The target was a bacterial ABM domain-containing protein: MPEYFRFVRITFDPSKYDAMMAHADSQVERIKGVPGVRAVRTVRVAENQTITIGRYDSKEAWEASAEQIASIWSGFAEFMTEEAYTRDGDMVWSYDRE

The starting design was an antibody Fv: VH: QVQLVQSGAEVKKPGSSVKVSCKASGGLLIFSPTSWVRQAPGQGLEWMGWIFPRSGETNYAQKFQGRVIITADESSNTAYMELNSLKSEDTAVYYCAKHAFLGNKDDDGYLAYVLLIWGQGTMVTVSS VL: DIVLTQTPLSLPVSLGDQASISCRSSQSLLDSDGNNSLHWYLQKPGQSPKLLIYKASYRYSGVPDRFSGSGSGTDFTLKISRVEAEDLGVYFCSQEEFLKSITFGAGTKLELK

Predicted structure:
């Protein structure tokens, strides 16, 4: 079964960036408690935007985790200036050096 | 599973104030914003305002601006709504409710943000 | 300010009837991403409101498929294909733009004839 990826774009108040990242650090233990999640990475793609990339064992693993993940995201609302935008799908091609 | 438990019913005289509490359990108050909504007997729902518990930032409905104070105490995991200069038309059930993003896998690729978890309500009666 | 107008305000039914409730917004609730910030709640007698439909047409987890929501922009409809006793109560439409003010319709009481 292919690995599954979920992308969440956050648009946020740049003056709250440090507080938002501190909040993200405080959520690591909740993330560790989500079965089937393999990696979570956040990339700052604009002054006011990040994309968070979640990698899951499978689509089914993502689906089983969706409520726990949404609960974690709920705490980010105070930093955001609009609703989050998401996309997800199967990994259909990959290359890793090593 | 967050649960919200509110303080008990109150009877108040016109001109006084009331402060209703809303204690969260099964999760931290700071995990999402909190709104206050009231319902007069036989009437509809009326949003009063919300708070971000960590920063203390609030947004009040225009009707209540100047009379409502919404606060949160992270150490006690409790939010509060205080309504001042009470009048008989303030007789209502007062609800706290928490916003949440839904983890719905069938939506259009958006994290829906809604009032999801409601307290049991607190009846406040204002009578002379 | 956004005003939500619900019709009817009272809807007497027999069990098994189809029911239809309208919510009209004074302003478009369709955002630039194609979302309608319109939600439906049910308040059963003596209970707190509970989420039923979000973003006009999506059923919340555990909501029976006899409930359906439709509409976009300013005109929205909630339908119940076959009313059951547990469906009785007051239905509210709500506008909940992210981090902005929240507005409720006046409610529609679904009750037995």
């Amino acid at each position: 079964m292919p690995e599954y990826f979920r992308f969440v774009r956050i648009t946020f108040d740049p003056s709250k960036y440090d507080a938002m990242m501190a909040h993200a650090d405080s959520q690591v233990e909740r993330i560790k408690g989500v079965p089937g999640v393999r990696a979570v990475r956040t990339v700052r793609v604009a002054e006011n935007q990040t994309i968070t990339i979640g990698r899951y064992d499978s689509k089914e693993a993502w689906e089983a985790s969706a409520e726990q993940i949404a609960s974690i995201w709920s705490g980010f609302a105070e930093f955001m200036t609009e609703e989050a935008y998401t996309r997800d799908g199967d990994m259909v091609w990959s290359y890793d050096r090593e | 599973q967050v649960q919200l438990v509110q303080s008990g019913a109150e009877v108040k005289k016109p001109g006084s104030s009331v402060k209703v509490s809303c204690k969260a359990s099964g999760g931290l108050l700071i995990f999402s914003p909190t709104s206050w909504v009231r319902q007069a007997p036989g009437q509809g729902l009326e949003w009063m305002g919300w708070i971000f518990p960590r920063s203390g930032e609030t947004n009040y409905a225009q009707k209540f601006q100047g009379r409502v104070i919404i606060t949160a105490d992270e150490s006690s995991n409790t939010a509060y709504m205080e309504l001042n200069s009470l009048k008989s038309e303030d007789t209502a059930v007062y609800y706290c409710a928490k916003h949440a993003f839904l983890g719905n896998k069938d939506d259009d690729g958006y994290l829906a943000y809604v009032l999801l978890i409601w307290g049991q309500g607190t009846m406040v009666t204002v009578s002379s | 300010d956004i005003v939500l107008t619900q019709t009817p305000l009272s809807l007497p039914v027999s069990l098994g009837d189809q029911a239809s409730i309208s919510c009209r917004s004074s302003q478009s609730l369709l955002d630039s991403d194609g979302n309608n910030s319109l939600h439906w709640y049910l308040q059963k007698p003596g209970q707190s409101p509970k989420l039923l439909i979000y973003k006009a047409s999506y059923r919340y987890s555990g909501v029976p498929d006899r409930f359906s929501g439709s509409g976009s922009g300013t005109d929205f409809t909630l339908k119940i294909s076959r009313v059951e006793a547990e469906d009785l109560g007051v239905y509210f439409c709500s506008q909940e733009e992210f981090l902005k003010s929240i507005t409720f319709g006046a409610g529609t009481k679904l009750e037995l004839k």

Antibody residues are marked HC (heavy chain) or LC (light chain) and numbered sequentially along each chain; unmarked residues belong to the target. All structures and binding outcomes here were computed predictions, and none was measured in an experiment.

The site spanned a helical surface bearing His23, Arg30, Trp73, Ser74, Ala77 and Glu78, a loop from Met80 to Ala84, and a strand carrying Thr86. CDR-H1 and CDR-H2 met the helices, CDR-H3 reached from Trp73 to the strand, and the light chain covered the loop. Each variant was compared with its parent, the best design up to that point.

## Variant 1: HC 31 and 100

The first variant was HC Phe31Gly/Ala100Gly. HC Phe31 had rested against Arg30 and hydrogen-bonded to Gly75, backbone to backbone, while HC Ala100 only grazed Ser74. The variant was expected to be a far weaker binder, and it could not be placed reliably on the target. Two glycines may have loosened the loops while removing aromatic packing.

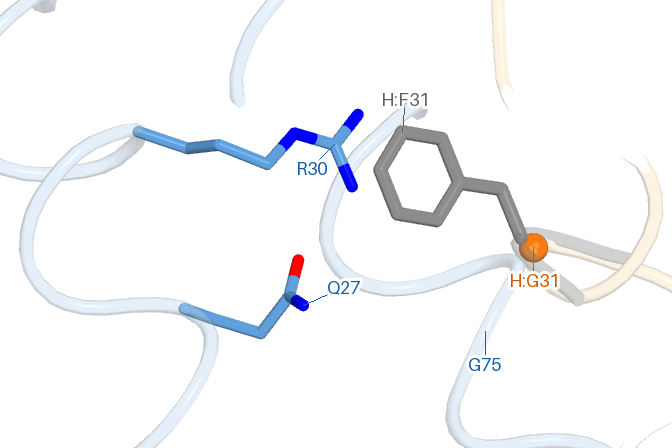
HC Phe31Gly laid onto the parent's pose near Gln27, Arg30 and Gly75, with the old side chain gray, the new one orange and target residues blue. Here and below, any dashes link polar atoms that lie close in one sampled model; the description keeps to bonds found in a majority of the models.

## Variant 2: HC 28 and 103

HC Leu28Asp/Gly103Asp replaced a leucine with no consistent contact and a glycine that brushed Ala66, Glu67 and Ala70. This variant was predicted to bind far more tightly and became the parent. HC Asp28 formed a salt bridge with Arg30 and a hydrogen bond with Ser71; HC Asp103 paired with Arg6 and lay against Trp62. HC Phe31 traded its earlier partners for His23. Matching two arginines with carboxylates probably explained the gain, though neither mutation was tested alone.

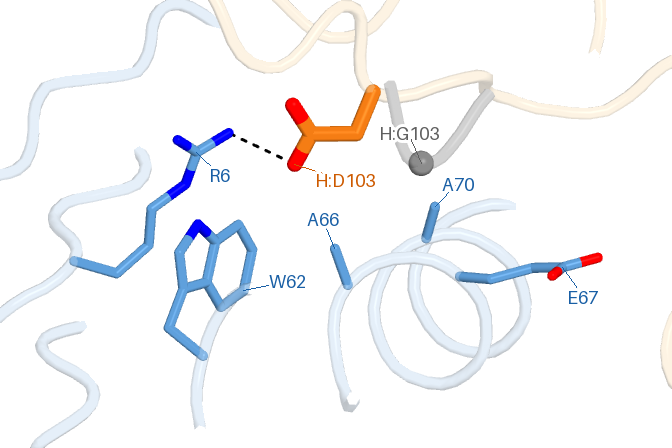
HC Gly103Asp with Arg6, Trp62, Ala66, Glu67 and Ala70.

## Variant 3: HC 100

HC Ala100Phe enlarged the CDR-H3 residue that grazed Ser74. The variant ranked about level with the parent and was not kept. The ring reached Ser71 and Ser74, but small polar side chains presumably offered it little hydrophobic surface.

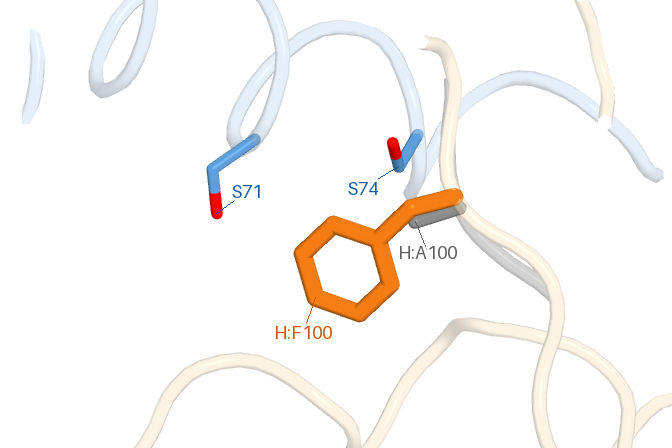
HC Ala100Phe beside Ser71 and Ser74.

## Variant 4: HC 109

HC Gly109Phe added a ring where the CDR-H3 backbone hydrogen-bonded to Thr86. Predicted binding was essentially unchanged, and the parent stayed. The phenylalanine lay against Tyr85 and Arg87 and kept the bond between backbones, suggesting that the main chain mattered more here than extra packing.

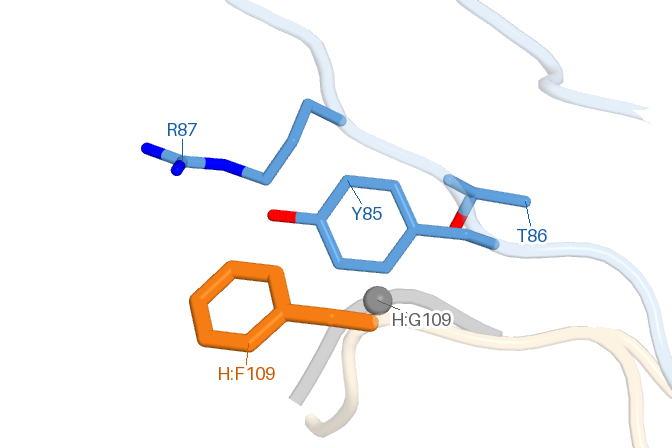
HC Gly109Phe with Tyr85, Thr86 and Arg87.

## Variant 5: HC 32 and 52

In HC Ser32His/Phe52Tyr, the original serine had scarcely reached Ser74, and the phenylalanine had covered Ala77 and Glu78. The pair was predicted to weaken binding. HC His32 now pressed on Ser74, while HC Tyr52 touched only Glu78. Added bulk or polarity may have fitted this helix poorly, but the two effects could not be separated.

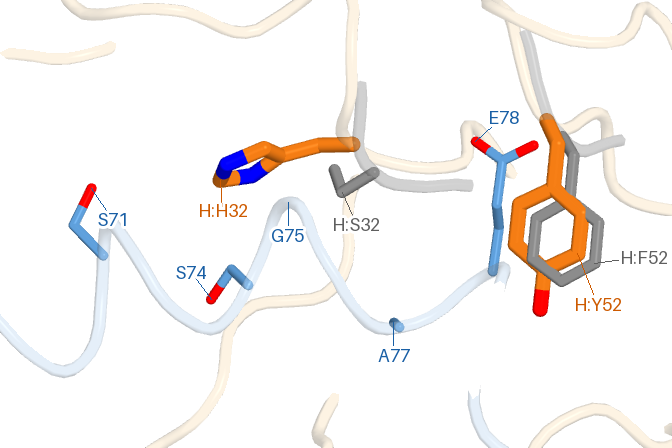
HC Ser32His/Phe52Tyr near Ser74, Ala77 and Glu78.

## Variant 6: HC 111

HC Leu111Ile altered a CDR-H3 residue that sat against Trp73 and Ala84 and bonded to the Ala84 backbone. The variant ranked worse. Isoleucine kept that bond but exchanged Trp73 for Thr86, HC Tyr110 lost its backbone bond to Thr86, and HC Asp108 approached the like-charged Asp88. Branching nearer the main chain apparently suited this hydrophobic spot less well.

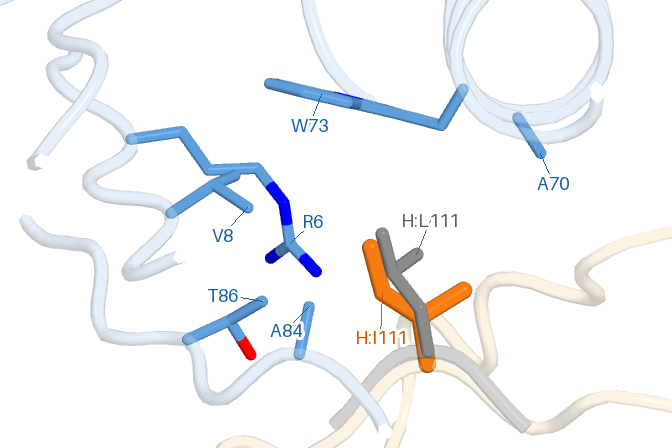
HC Leu111Ile among Val8, Trp73, Ala84 and Thr86.

## Variant 7: HC 102

HC Leu102Ile made the same exchange at a CDR-H3 position with no lasting target contact. It was predicted to strengthen binding and was carried forward. Isoleucine made no lasting contact either, so the contacts did not explain the gain.

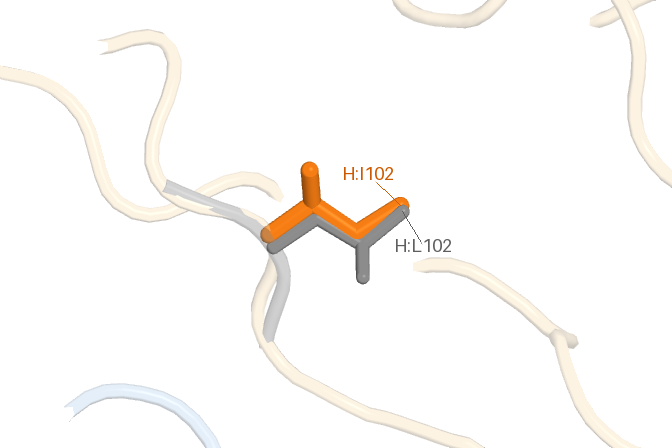
HC Leu102Ile, with no target residue close enough to draw.

## Variant 8: HC 31 and 108

HC Phe31Gly/Asp108Thr removed the ring resting on His23 and an aspartate at the fringe of Thr86 and Arg87. The variant was expected to be a weaker binder. HC Gly31 only skimmed Ser74, Gly75 and Phe76, and HC Thr108 held no contact. Both variants with HC Gly31 had now fallen behind, consistent with a useful ring, although each carried a second mutation.

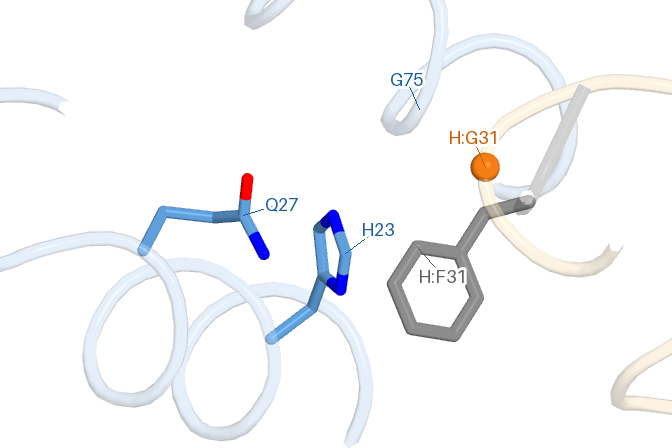
HC Phe31Gly near His23, Gln27 and Gly75.

## Variant 9: HC 33 and LC 99

HC Pro33Gln/LC Leu99Lys changed two residues that lightly touched Ala77, the leucine also brushing Met80. The variant was predicted to bind more tightly and became the new parent. HC Gln33 had no stable partner, whereas LC Lys99 hydrogen-bonded to the backbone of Ala77, Glu78 and Met80. Exposed carbonyls at the end of a helix suit an ammonium group, which may have outweighed the nearby positive charge of Lys16. HC Asp28, Phe52 and Phe101 also gained packing, so the glutamine could have helped indirectly.

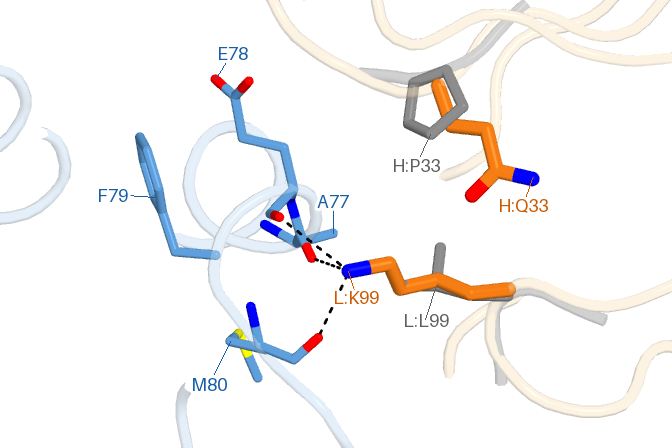
HC Pro33Gln/LC Leu99Lys with Ala77, Glu78, Phe79 and Met80.

## Variant 10: HC 28 and 109

HC Asp28Asn/Gly109Asp neutralized the partner of Arg30 and put a charge on the residue bonded to Thr86. It ranked far worse, with no dependable binding pose. Asparagine resembles aspartate in shape but cannot form a salt bridge, a plausible cause, though HC Asp109 may also have contributed.

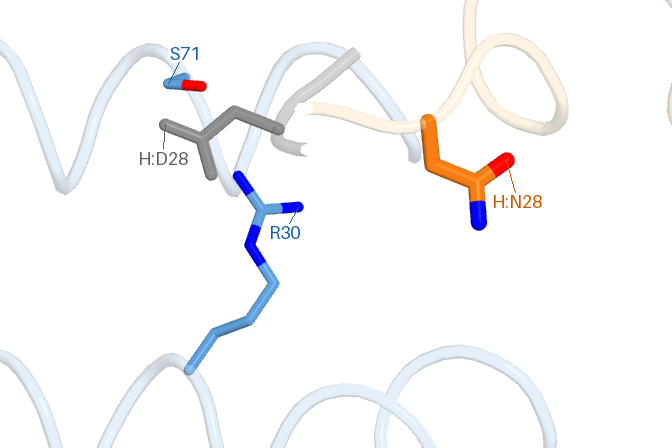
HC Asp28Asn laid onto the parent's pose beside Arg30 and Ser71.

## Variant 11: HC 54 and 55

HC Arg54Pro/Ser55Trp lay in CDR-H2. The arginine had hydrogen-bonded to His23 and formed a salt bridge with Glu78, which the serine barely reached. These mutations were predicted to weaken binding greatly. HC Pro54 retained only a glancing contact with Glu78, while HC Trp55 lay on Glu78 and Phe79. The new packing apparently could not replace the arginine's polar bonds, and proline may have distorted the loop.

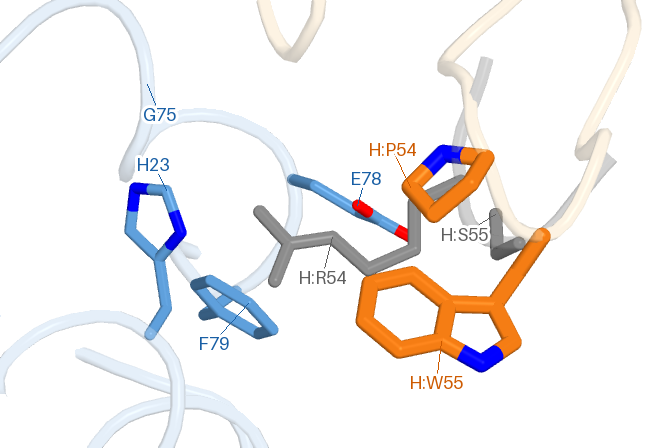
HC Arg54Pro/Ser55Trp with His23, Glu78 and Phe79.

## Variant 12: HC 52 and 110

HC Phe52Leu/Tyr110Phe trimmed the residue covering Ala77 and Glu78 and another whose backbone bonded to Thr86. The variant ranked about the same and was set aside. HC Leu52 hardly touched Glu78, while HC Phe110 kept the backbone bond and gained Tyr85. Either both changes mattered little or they offset each other.

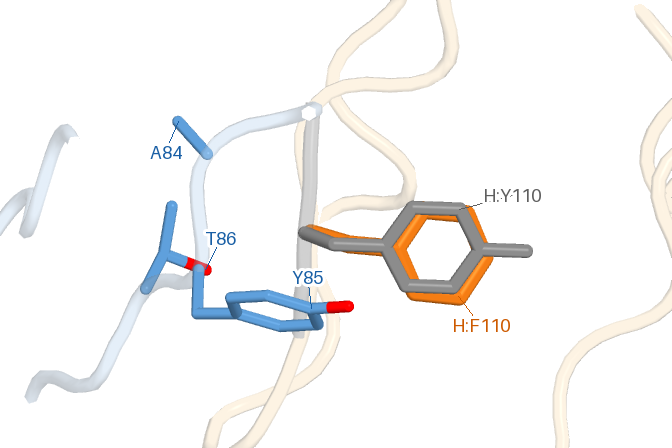
HC Tyr110Phe beside Ala84, Tyr85 and Thr86.

## Variant 13: HC 28 and 100

HC Asp28Ile/Ala100Gly replaced the aspartate paired with Arg30 and the alanine grazing Ser74. Binding was predicted to be weaker. HC Gly100 still grazed Ser74, and HC Ile28 nestled against Arg30, Ser71 and Ile72, while HC Tyr110 lost its bond to Thr86. Hydrophobic packing may have made up for part of the missing salt bridge.

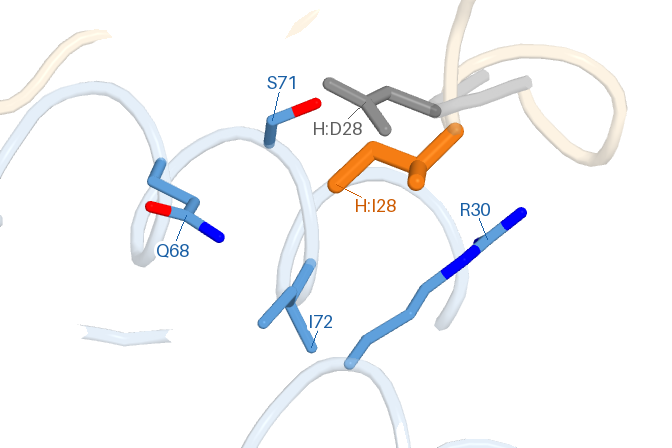
HC Asp28Ile with Arg30, Gln68, Ser71 and Ile72.

## Variant 14: HC 28 and 111

HC Asp28Asn/Leu111Asp changed both the partner of Arg30 and the leucine seated against Trp73, Ala84 and Thr86. The variant was expected to be a much weaker binder, and its placement was uncertain. Losing the salt bridge and forcing a carboxylate into a largely nonpolar spot were both likely costs.

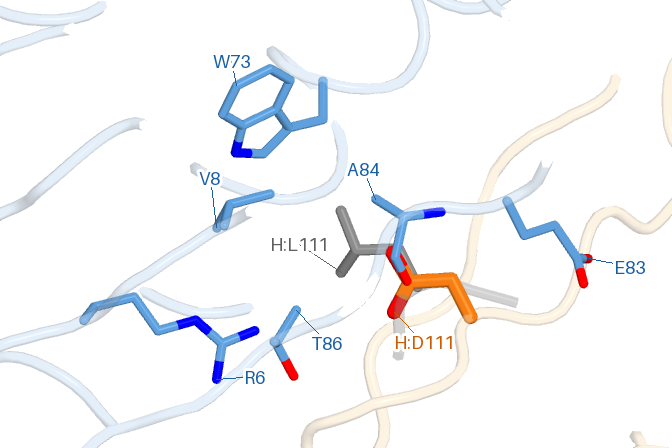
HC Leu111Asp laid onto the parent's pose near Val8, Trp73, Ala84 and Thr86.

## Variant 15: HC 28

HC Asp28His changed only the residue paired with Arg30. On its own it ranked far worse and left no trustworthy pose, isolating the importance of this position. Histidine, like asparagine, lacks the negative charge, and presumably neither supplied the compensating packing seen with isoleucine.

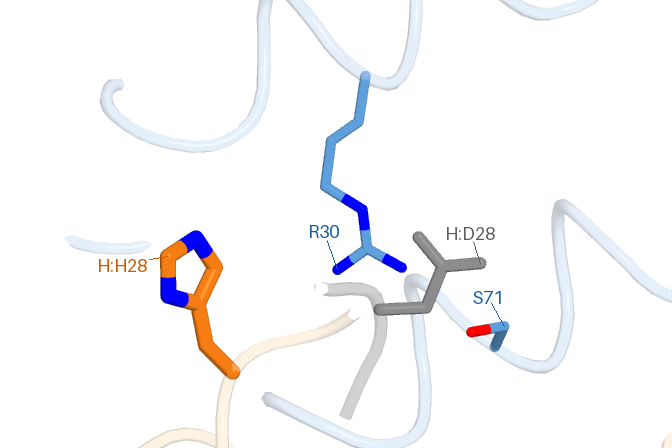
HC Asp28His laid onto the parent's pose beside Arg30 and Ser71.

## Variant 16: HC 109 and 111

HC Gly109Glu/Leu111Lys put charges on the glycine bonded to Thr86 and the leucine against Trp73, Ala84 and Thr86. The variant was predicted to bind far more weakly. HC Glu109 lost contact, HC Lys111 lay near the similarly charged Arg6, and both positions gave up their backbone bonds. HC Asp108 also lost a salt bridge with Arg87. Repulsion and lost hydrophobic packing probably pulled this part of CDR-H3 off the strand.

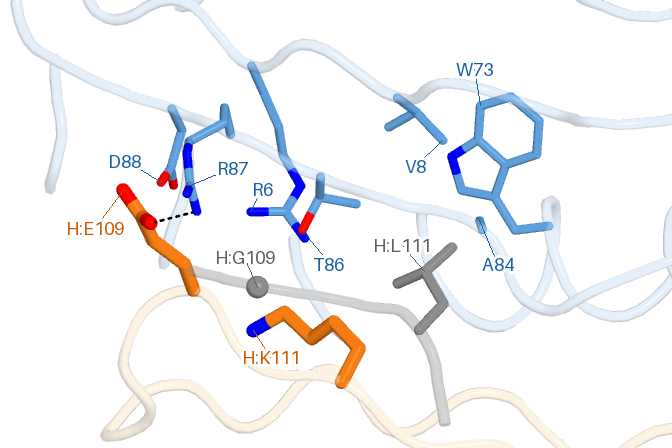
HC Gly109Glu/Leu111Lys with Arg6, Trp73, Ala84, Thr86 and Arg87.

## Variant 17: LC 98

LC Phe98Val shrank a CDR-L3 residue that spanned Ala77 and the stretch from Met80 to Glu83. It was predicted to weaken binding. Valine gained a backbone bond to Glu83 but no longer reached Thr81 or Glu82, and HC Phe101 and Gly109 also lost contacts. The broad ring probably both covered the loop and supported CDR-H3.

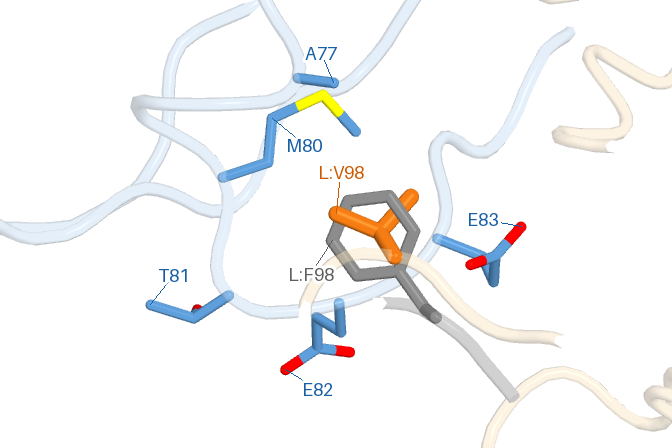
LC Phe98Val with Ala77 and Met80 through Glu83.

## Variant 18: HC 108

HC Asp108Glu lengthened the side chain that formed a salt bridge with Arg87. Predicted binding hardly changed, and the parent was retained. Glutamate merely brushed Thr86 and Arg87, suggesting that this salt bridge contributed little.

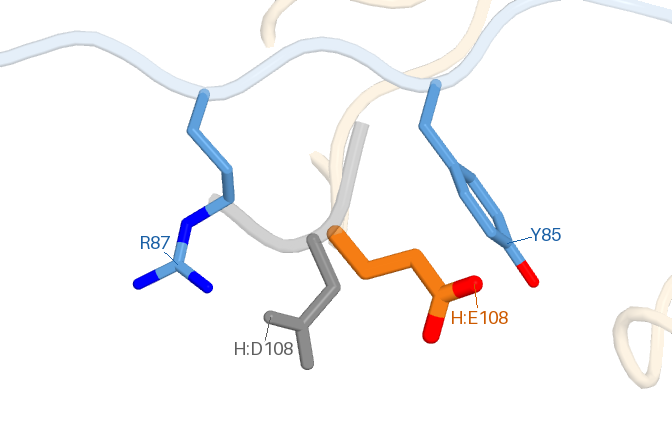
HC Asp108Glu near Tyr85 and Arg87.

## The interface as a whole

The best design was variant 9, carrying HC Leu28Asp/Pro33Gln/Leu102Ile/Gly103Asp and LC Leu99Lys: VH: QVQLVQSGAEVKKPGSSVKVSCKASGGDLIFSQTSWVRQAPGQGLEWMGWIFPRSGETNYAQKFQGRVIITADESSNTAYMELNSLKSEDTAVYYCAKHAFIDNKDDDGYLAYVLLIWGQGTMVTVSS VL: DIVLTQTPLSLPVSLGDQASISCRSSQSLLDSDGNNSLHWYLQKPGQSPKLLIYKASYRYSGVPDRFSGSGSGTDFTLKISRVEAEDLGVYFCSQEEFKKSITFGAGTKLELK

It ranked far better than the starting design, and its interface was predicted with confidence.

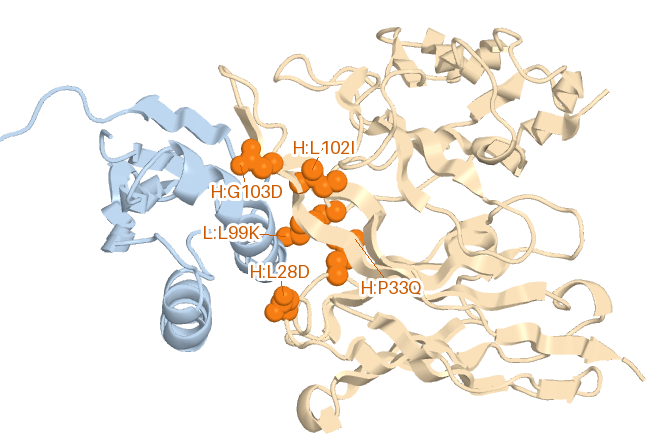
The whole final complex, with the target pale blue, the binder pale orange and side chains that differ from the start as orange spheres.

The predictions favored charges matched to the target, most clearly aspartate at HC 28 against Arg30. Aspartate at HC 103 facing Arg6, arginine at HC 54 between His23 and Glu78, and lysine at LC 99 at the helix end also appeared useful, though they were tested only in paired mutations. Isoleucine was preferred to leucine at HC 102 for reasons that remained unclear.

Between these charges, the predictions favored leucine at HC 111 against Trp73, phenylalanine at LC 98 over the loop, and probably a ring at HC 31. HC Phe101, never mutated, lay across Trp73, Ser74 and Met80, and the backbone of HC 109 to 111 bonded to Ala84 and Thr86. Extra aromatic bulk at HC 100 or 109 brought no predicted gain. The changes to avoid were removing the carboxylate at HC 28, shrinking the rings at HC 31 and LC 98, giving up the polar bonds of HC 54, and introducing charge at HC 109 or 111.